# Fitting a nanobody to H-NS/StpA-binding protein 2

A protein surface that mixes charged and oily groups poses a chemical problem: a binder must cover the oily parts without stripping water from charges it cannot pair. Here that surface is a largely helical site on H-NS/StpA-binding protein 2 from Edwardsiella, and the binder is a nanobody.

The target, possibly one domain of the protein: MSTIEFLHKFRKVNNSESLEKLFDHLNYSLHDEKEIINMYRAADHRRAELVSGGQLFDLGCVPKEIWHYVV

The starting nanobody: QVQLVESGGGLVQAGGSLRLSCAASERTFRFPGMGWFRQAPGKEREFVAAIGWDGDITDYADSVKGRFTISRDNNKNTISLQMNSLKPEDTAVYYCAASKFTLVLRGEGSYDHWGQGTQVTVSS

Here is the predicted structure of the unmutated complex.
Amino acid sequence: MSTIEFLHKFRKVNNSESLEKLFDHLNYSLHDEKEIINMYRAADHRRAELVSGGQLFDLGCVPKEIWHYVV
Amino acid sequence: QVQLVESGGGLVQAGGSLRLSCAASERTFRFPGMGWFRQAPGKEREFVAAIGWDGDITDYADSVKGRFTISRDNNKNTISLQMNSLKPEDTAVYYCAASKFTLVLRGEGSYDHWGQGTQVTVSS
């Protein structure tokens, strides 16, 4: 499963609590190293979208200042 | 109940070296991002170094860059901090921290699991 495929999965939920539950499940259940890093990248991206009021961004296009609010 | 446990602290003369280690209490619990912070008496806790899941992504505070090296072993679920050319100003309690972000992050608010700390004392 690629980063964009994980992002689509994360986009099916629309609040941080549901996102983190899905993240925790995947973090427990995935074993393939490439899938794990792809999932982590998608989770970071979705967290940035949620702190931006749910605005969707293409991969690699999250504005730099948005990461300030995630962190 | 995953805990982070630091080790390797102690007393060392200025110019010396120490290697800190941090292990999670459960080997199967994965943290995307991990890092080191430190706190000297009477001061705020400050960022030292961070590392992502893919160990190629690292960040360092300016005060330690070139002297300290963070590394991780995902098979052992551990991180280490190699501290060289130690100065009295490096004296602090060093904390291991973990986050859900694989982006390397300087803000302590991004870290949701913390160790108890290990004392490092650098004498002149």

Numbering runs sequentially along each chain, with no antibody scheme, and CDR1 to CDR3 are the nanobody's binding loops. Each candidate is built from the best design so far and compared with it. All structures and binding effects are computed rather than measured, and may be mistaken.

## G33A, K100R and F101M

Problem: What happens when G33A in CDR1 joins K100R and F101M in CDR3?

Solution: Predicted binding is essentially unchanged, so the starting design stays. Neither version has a reliable placement on the target, leaving no trustworthy contacts to interpret.

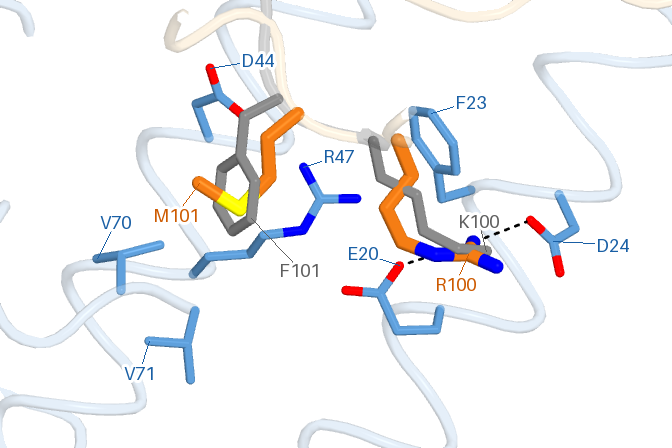
K100R and F101M, with old side chains gray, new ones orange, and target Glu20, Phe23, Asp24, Asp44, Arg47, Val70 and Val71 blue. Only one of the repeated predictions is pictured each time, with dashes for its possible hydrogen bonds; only those that persist from model to model count as bonds in the text.

## K100M

Problem: How does K100M, which removes a positive charge from CDR3, fare?

Solution: The swap is expected to hurt and is dropped. The charge may matter, but with both placements uncertain, contacts cannot explain the result.

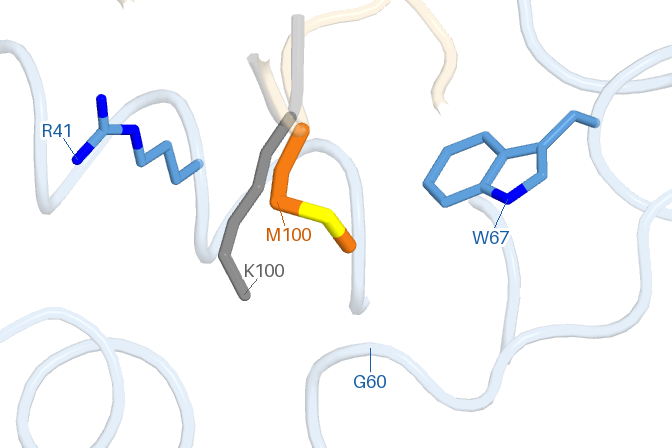
K100M near target Arg41, Gly60 and Trp67, with the old binder laid onto the new pose.

## F101M and S110L

Problem: What comes of pairing F101M with S110L in CDR3?

Solution: Predicted binding is improved, and both swaps carry forward. The nanobody now has a credible placement, with its Met101 against target Asp44, Trp67 and Val70 and its Leu110 grazing target Val70 and Val71. Flexible methionine and oily leucine plausibly suit this largely nonpolar patch, though neither swap is tested alone.

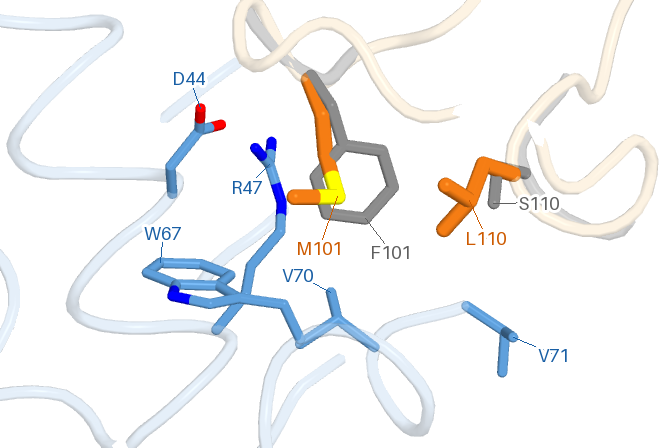
F101M and S110L beside target Asp44, Arg47, Trp67, Val70 and Val71.

## K100R

Problem: What does K100R in CDR3 do by itself in this background?

Solution: It is predicted to be beneficial and is kept. Binder Lys100 forms a salt bridge with target Glu20, whereas Arg100 bridges both Glu20 and Asp24 and rests against target Phe23. Either residue makes a backbone hydrogen bond to target Arg47, despite their like charges. Arginine's broad charged tip probably spans the neighboring acids more easily.

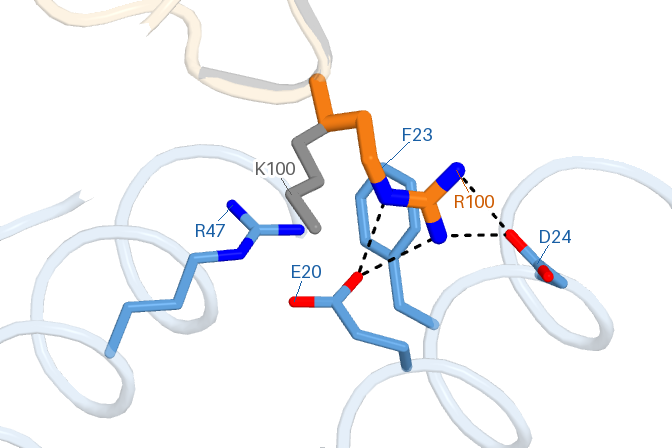
K100R among target Glu20, Phe23, Asp24 and Arg47.

## I57T

Problem: Does I57T, which puts a smaller, polar residue in CDR2, make a difference?

Solution: The swap is predicted to be neutral and is not adopted. Neither side chain keeps steady contact with the target, which likely explains the indifference.

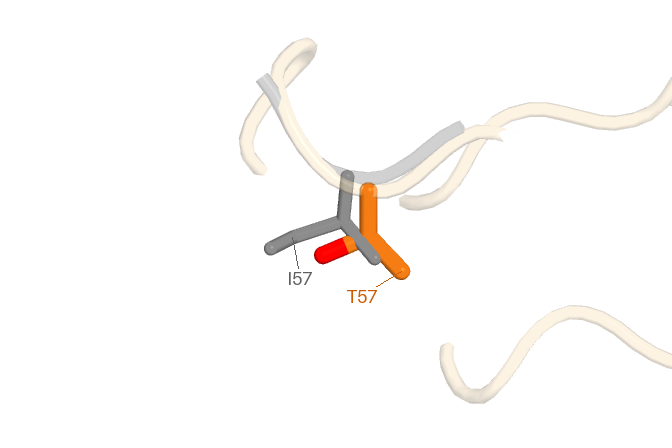
I57T, with no target residue near enough to draw.

## G33A and L103I

Problem: What is the effect of G33A in CDR1 together with L103I in CDR3?

Solution: Predicted binding is greatly reduced, and the pair is set aside. Beforehand, binder Gly33 has no lasting contact, while Leu103 lies against target Trp67 and makes a backbone hydrogen bond to target Asp44. Afterward the placement is uncertain. An added methyl group and branching nearer the backbone might alter the loops' shapes.

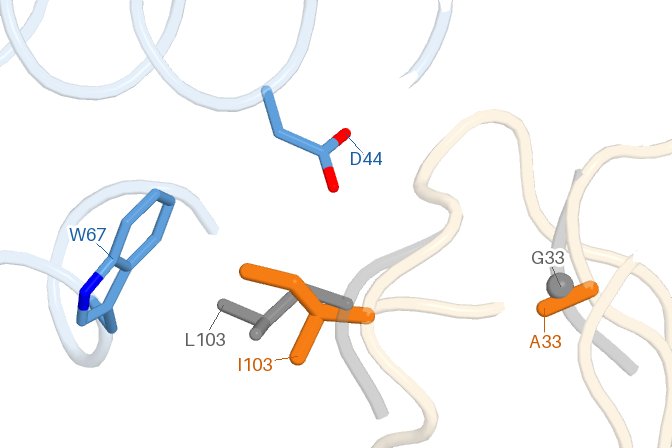
L103I and G33A with target Asp44 and Trp67.

## P32R, G33A and L103I

Problem: What if P32R in CDR1 accompanies G33A and L103I?

Solution: This is a far better predicted binder, and all three swaps carry forward. Binder Pro32 sits against target Phe23 and Tyr40, while Arg32 both leans on Tyr40 and hydrogen-bonds to it. Binder Ala33 has no steady partner, and Ile103 keeps the contact with target Trp67 but loses the backbone bond to Asp44.

The nanobody also shifts. Its Arg30 gives up hydrogen bonds to the target backbone, and its Arg27 now bonds to that backbone at Asn27, Tyr28 and Leu30. Only P32R separates this candidate from the previous one, so it earns the credit in this background, perhaps because removing a rigid proline lets CDR1 resettle.

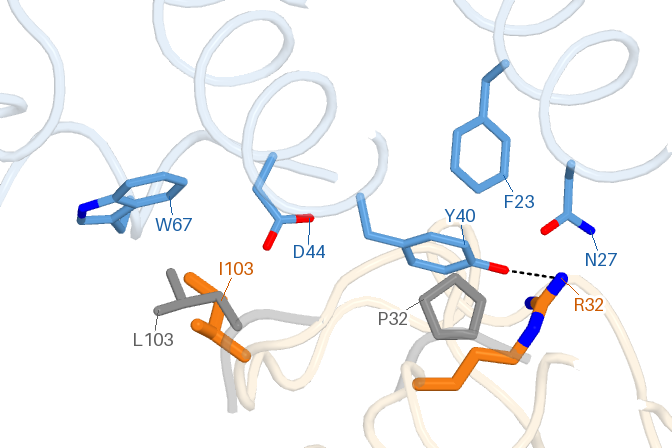
P32R and L103I with target Phe23, Asn27, Tyr40, Asp44 and Trp67.

## R30I and R32M

Problem: How does CDR1 respond when R30I and R32M replace arginines with nonpolar residues?

Solution: The pair is predicted to be harmful and is discarded. Binder Arg30's salt bridge to target Glu33 gives way to a glancing touch from Ile30. Binder Met32 still meets target Tyr40, without the hydrogen bond. Binder Arg27 leaves the target backbone to pair with Glu33. The lost polar contacts may be responsible, but the swaps cannot be separated.

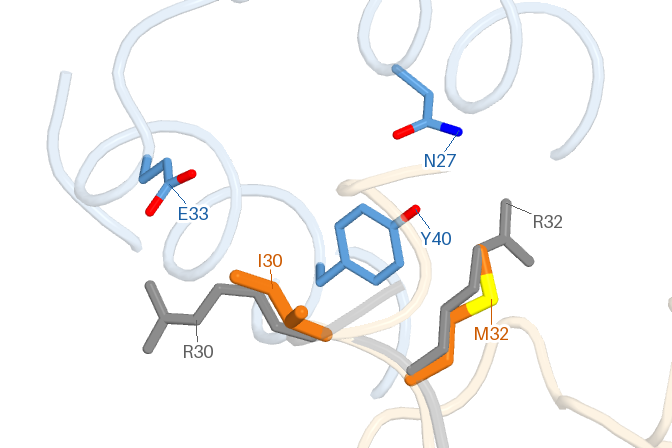
R32M and R30I near target Asn27, Glu33 and Tyr40.

## R32I and M101E

Problem: What follows from R32I in CDR1 plus M101E in CDR3?

Solution: Together they are expected to hurt badly, and neither is kept. No dependable placement remains. Isoleucine cannot supply binder Arg32's hydrogen bond to target Tyr40, and glutamate would bring negative charge to where binder Met101 meets target Asp44, Arg47, Trp67 and Val70. Either change could be at fault.

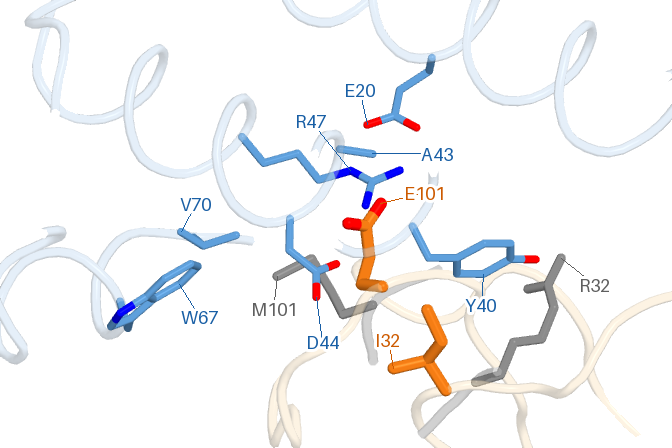
M101E and R32I laid onto the earlier pose, with target Glu20, Tyr40, Ala43, Asp44, Arg47, Trp67 and Val70.

## R100N

Problem: What does R100N, with its shorter, uncharged side chain, do in CDR3?

Solution: Predicted binding is reduced, so arginine stays. Binder Asn100 hydrogen-bonds to target Glu20 and touches Phe23, but the salt bridges to Glu20 and Asp24 disappear, as does binder Arg32's bond to target Tyr40. Together with K100M, this suggests that the position needs positive charge.

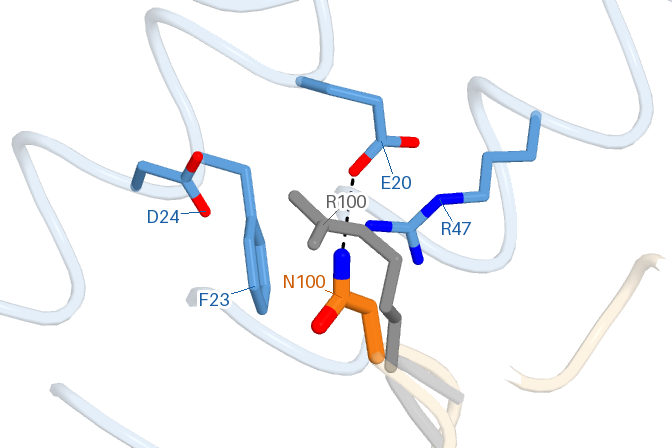
R100N among target Glu20, Phe23, Asp24 and Arg47.

## L110I

Problem: Does moving a side-chain branch in CDR3 with L110I matter?

Solution: The swap is predicted to be harmless but brings no clear gain, so leucine remains. Both residues cover target Val70 and Val71, although binder Leu105 loses touch with target Trp67. The valines seem to accept either oily shape.

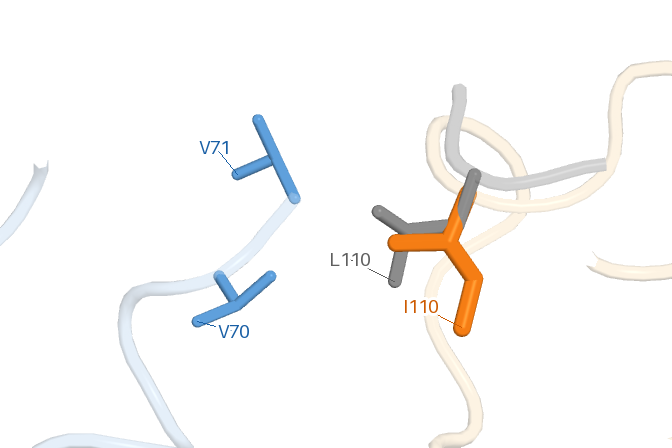
L110I beside target Val70 and Val71.

## F31E and L110K

Problem: What happens when F31E in CDR1 and L110K in CDR3 introduce charges?

Solution: The candidate is a much poorer predicted binder and is dropped. Binder Phe31 lies across target Glu33, Ile36, Ile37 and Tyr40, whereas Glu31 reaches only Ile37 and Tyr40. Binder Lys110 still meets the target valines, while binder Thr28 loses its contacts. Placing charges against oily surfaces is a likely cost, though each swap's share is unknown.

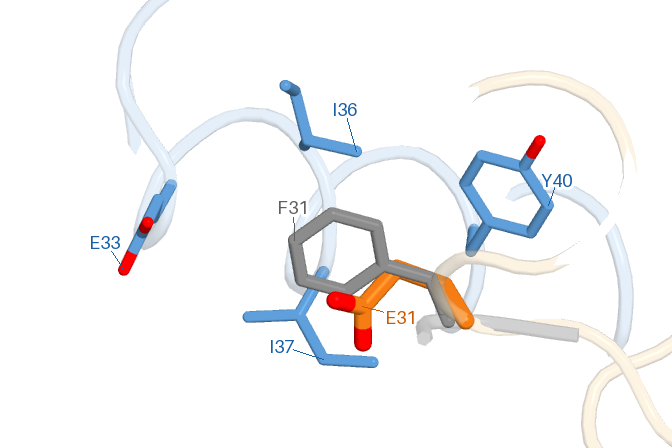
F31E with target Glu33, Ile36, Ile37 and Tyr40.

## R30Y, W53D and R100K

Problem: How do R30Y in CDR1, W53D in CDR2 and R100K in CDR3 fare together?

Solution: They are predicted to be strongly deleterious, and none is adopted. Binder Tyr30 touches target Glu33 without the former salt bridge, and binder Lys100 lies by target Val71, no longer paired with Glu20 and Asp24. Binder Trp53's contact with target Ile37 is replaced by salt bridges from binder Asp53 and Asp54 to target Arg41. These new pairs apparently cannot repay the combined losses.

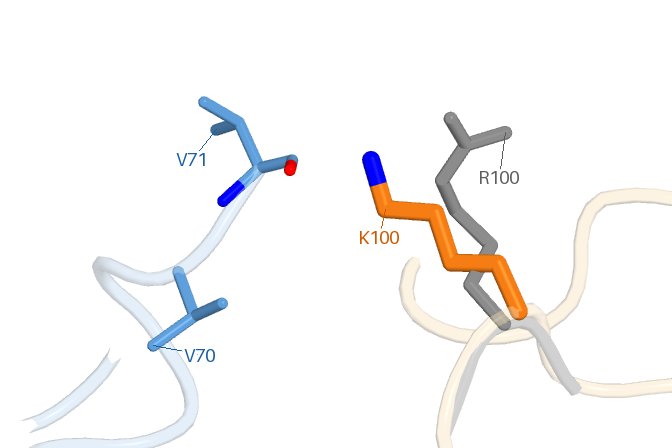
R100K near target Val70 and Val71, with the old binder laid onto the new pose.

## M101Y

Problem: What does M101Y do by placing an aromatic ring in CDR3?

Solution: It is expected to hurt, so methionine stays. Both side chains meet target Asp44, Arg47, Trp67 and Val70, so the contacts do not explain the difference. A flexible chain may fit this spot better than a rigid ring.

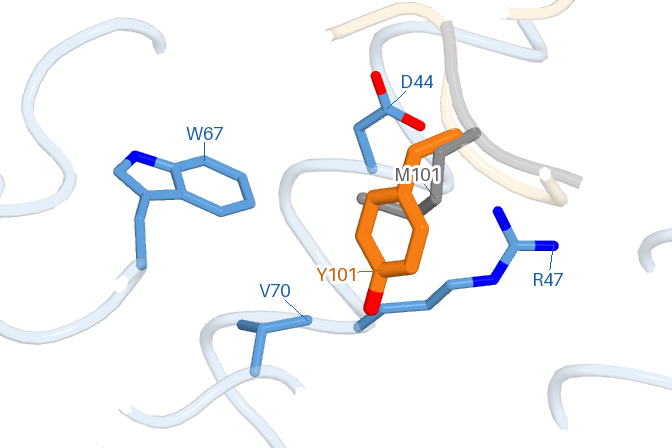
M101Y among target Asp44, Arg47, Trp67 and Val70.

## R32Y, W53M and I103L

Problem: What results from R32Y in CDR1, W53M in CDR2 and I103L in CDR3?

Solution: Predicted binding is sharply reduced, and the best design so far stands. Binder Arg32, Trp53 and Ile103 contact target Tyr40, Ile37 and Trp67 respectively, but the candidate cannot be placed with confidence. A cost for losing Arg32 would fit earlier results, though it is not isolated here.

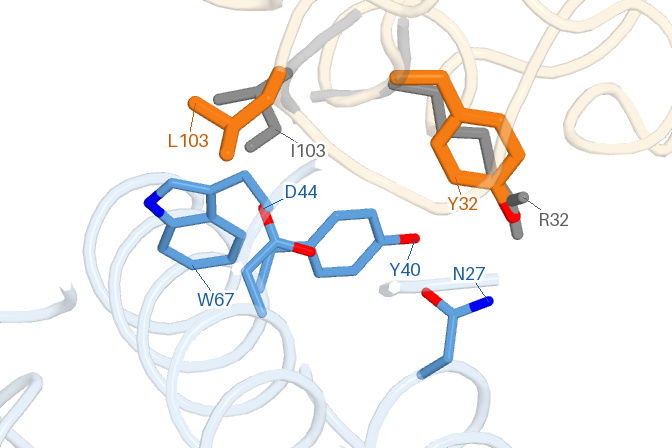
R32Y and I103L with target Asn27, Tyr40, Asp44 and Trp67.

## T28A

Problem: What is the effect of trimming a CDR1 side chain with T28A?

Solution: The swap is predicted to be harmful and is left out. Binder Thr28 rests on target Asn27 and hydrogen-bonds to target Tyr40, while alanine holds neither contact. Binder Arg27 also loses its bonds to the target backbone at Tyr28 and Leu30, so threonine's hydroxyl may help position the loop.

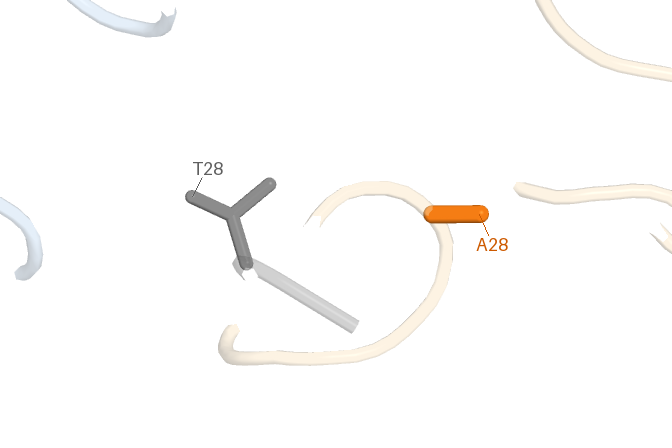
T28A, with the old binder laid onto the new pose and no target residue near enough to draw.

## R27Y

Problem: How does R27Y, trading charge for an aromatic ring in CDR1, turn out?

Solution: This is a poorer predicted binder, so arginine is retained. Binder Tyr27 touches and hydrogen-bonds to target Glu33, in place of arginine's bonds to the target backbone at Asn27, Tyr28 and Leu30. A lone hydroxyl probably cannot match arginine's fan of hydrogen-bond donors.

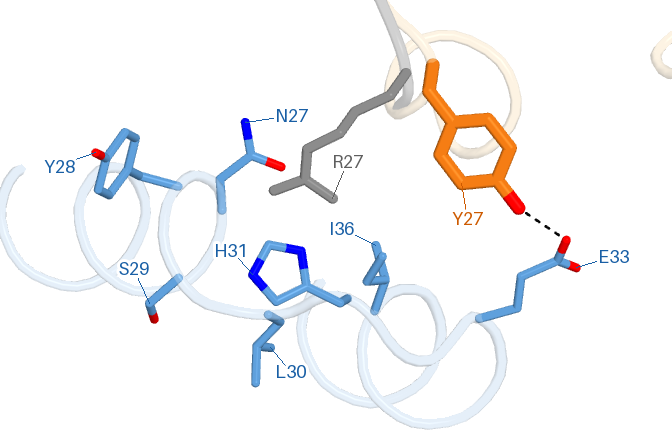
R27Y near target Asn27, Tyr28, Ser29, Leu30, His31, Glu33 and Ile36.

## What this target wants from a binder

The best design overall carries P32R, G33A, K100R, F101M, L103I and S110L, and is a far better predicted binder than the start.

Its sequence: QVQLVESGGGLVQAGGSLRLSCAASERTFRFRAMGWFRQAPGKEREFVAAIGWDGDITDYADSVKGRFTISRDNNKNTISLQMNSLKPEDTAVYYCAASRMTIVLRGEGLYDHWGQGTQVTVSS

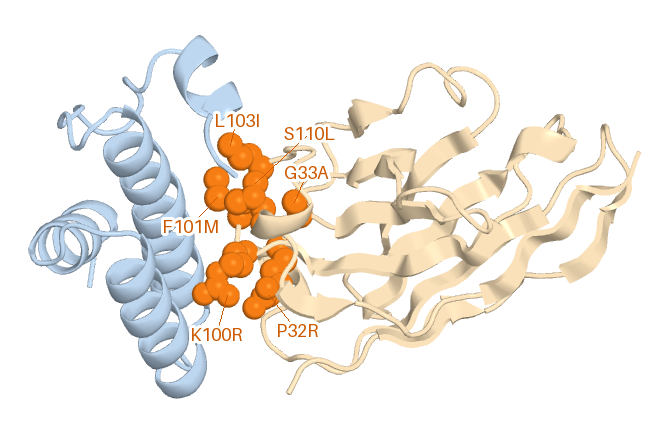
The whole final complex, with the target pale blue, the binder pale orange and side chains that differ from the start as orange spheres.

In CDR1, the predictions favor hydrogen-bond donors around an aromatic residue. Binder Arg27 reaches the target backbone, Thr28 and Arg32 bond to target Tyr40, and Arg30 pairs with target Glu33. Binder Phe31 covers target Ile36 and Ile37, with CDR2's Trp53 also on Ile37. Support for Arg30, Phe31 and Trp53 comes only from contacts and combined swaps.

In CDR3, they favor Arg100 facing target Glu20 and Asp24, followed by nonaromatic, oily side chains at 101, 103, 105 and 110 over target Trp67, Val70 and Val71. Binder Thr102, never varied, hydrogen-bonds to target Asp44. Leucine and isoleucine serve about equally at 110.

The predictions argue against removing the charge at binder position 100, putting tyrosine at 27 or 101, or trimming Thr28. Less certainly, they also disfavor replacing Arg32 or placing charges at 31, 101 and 110.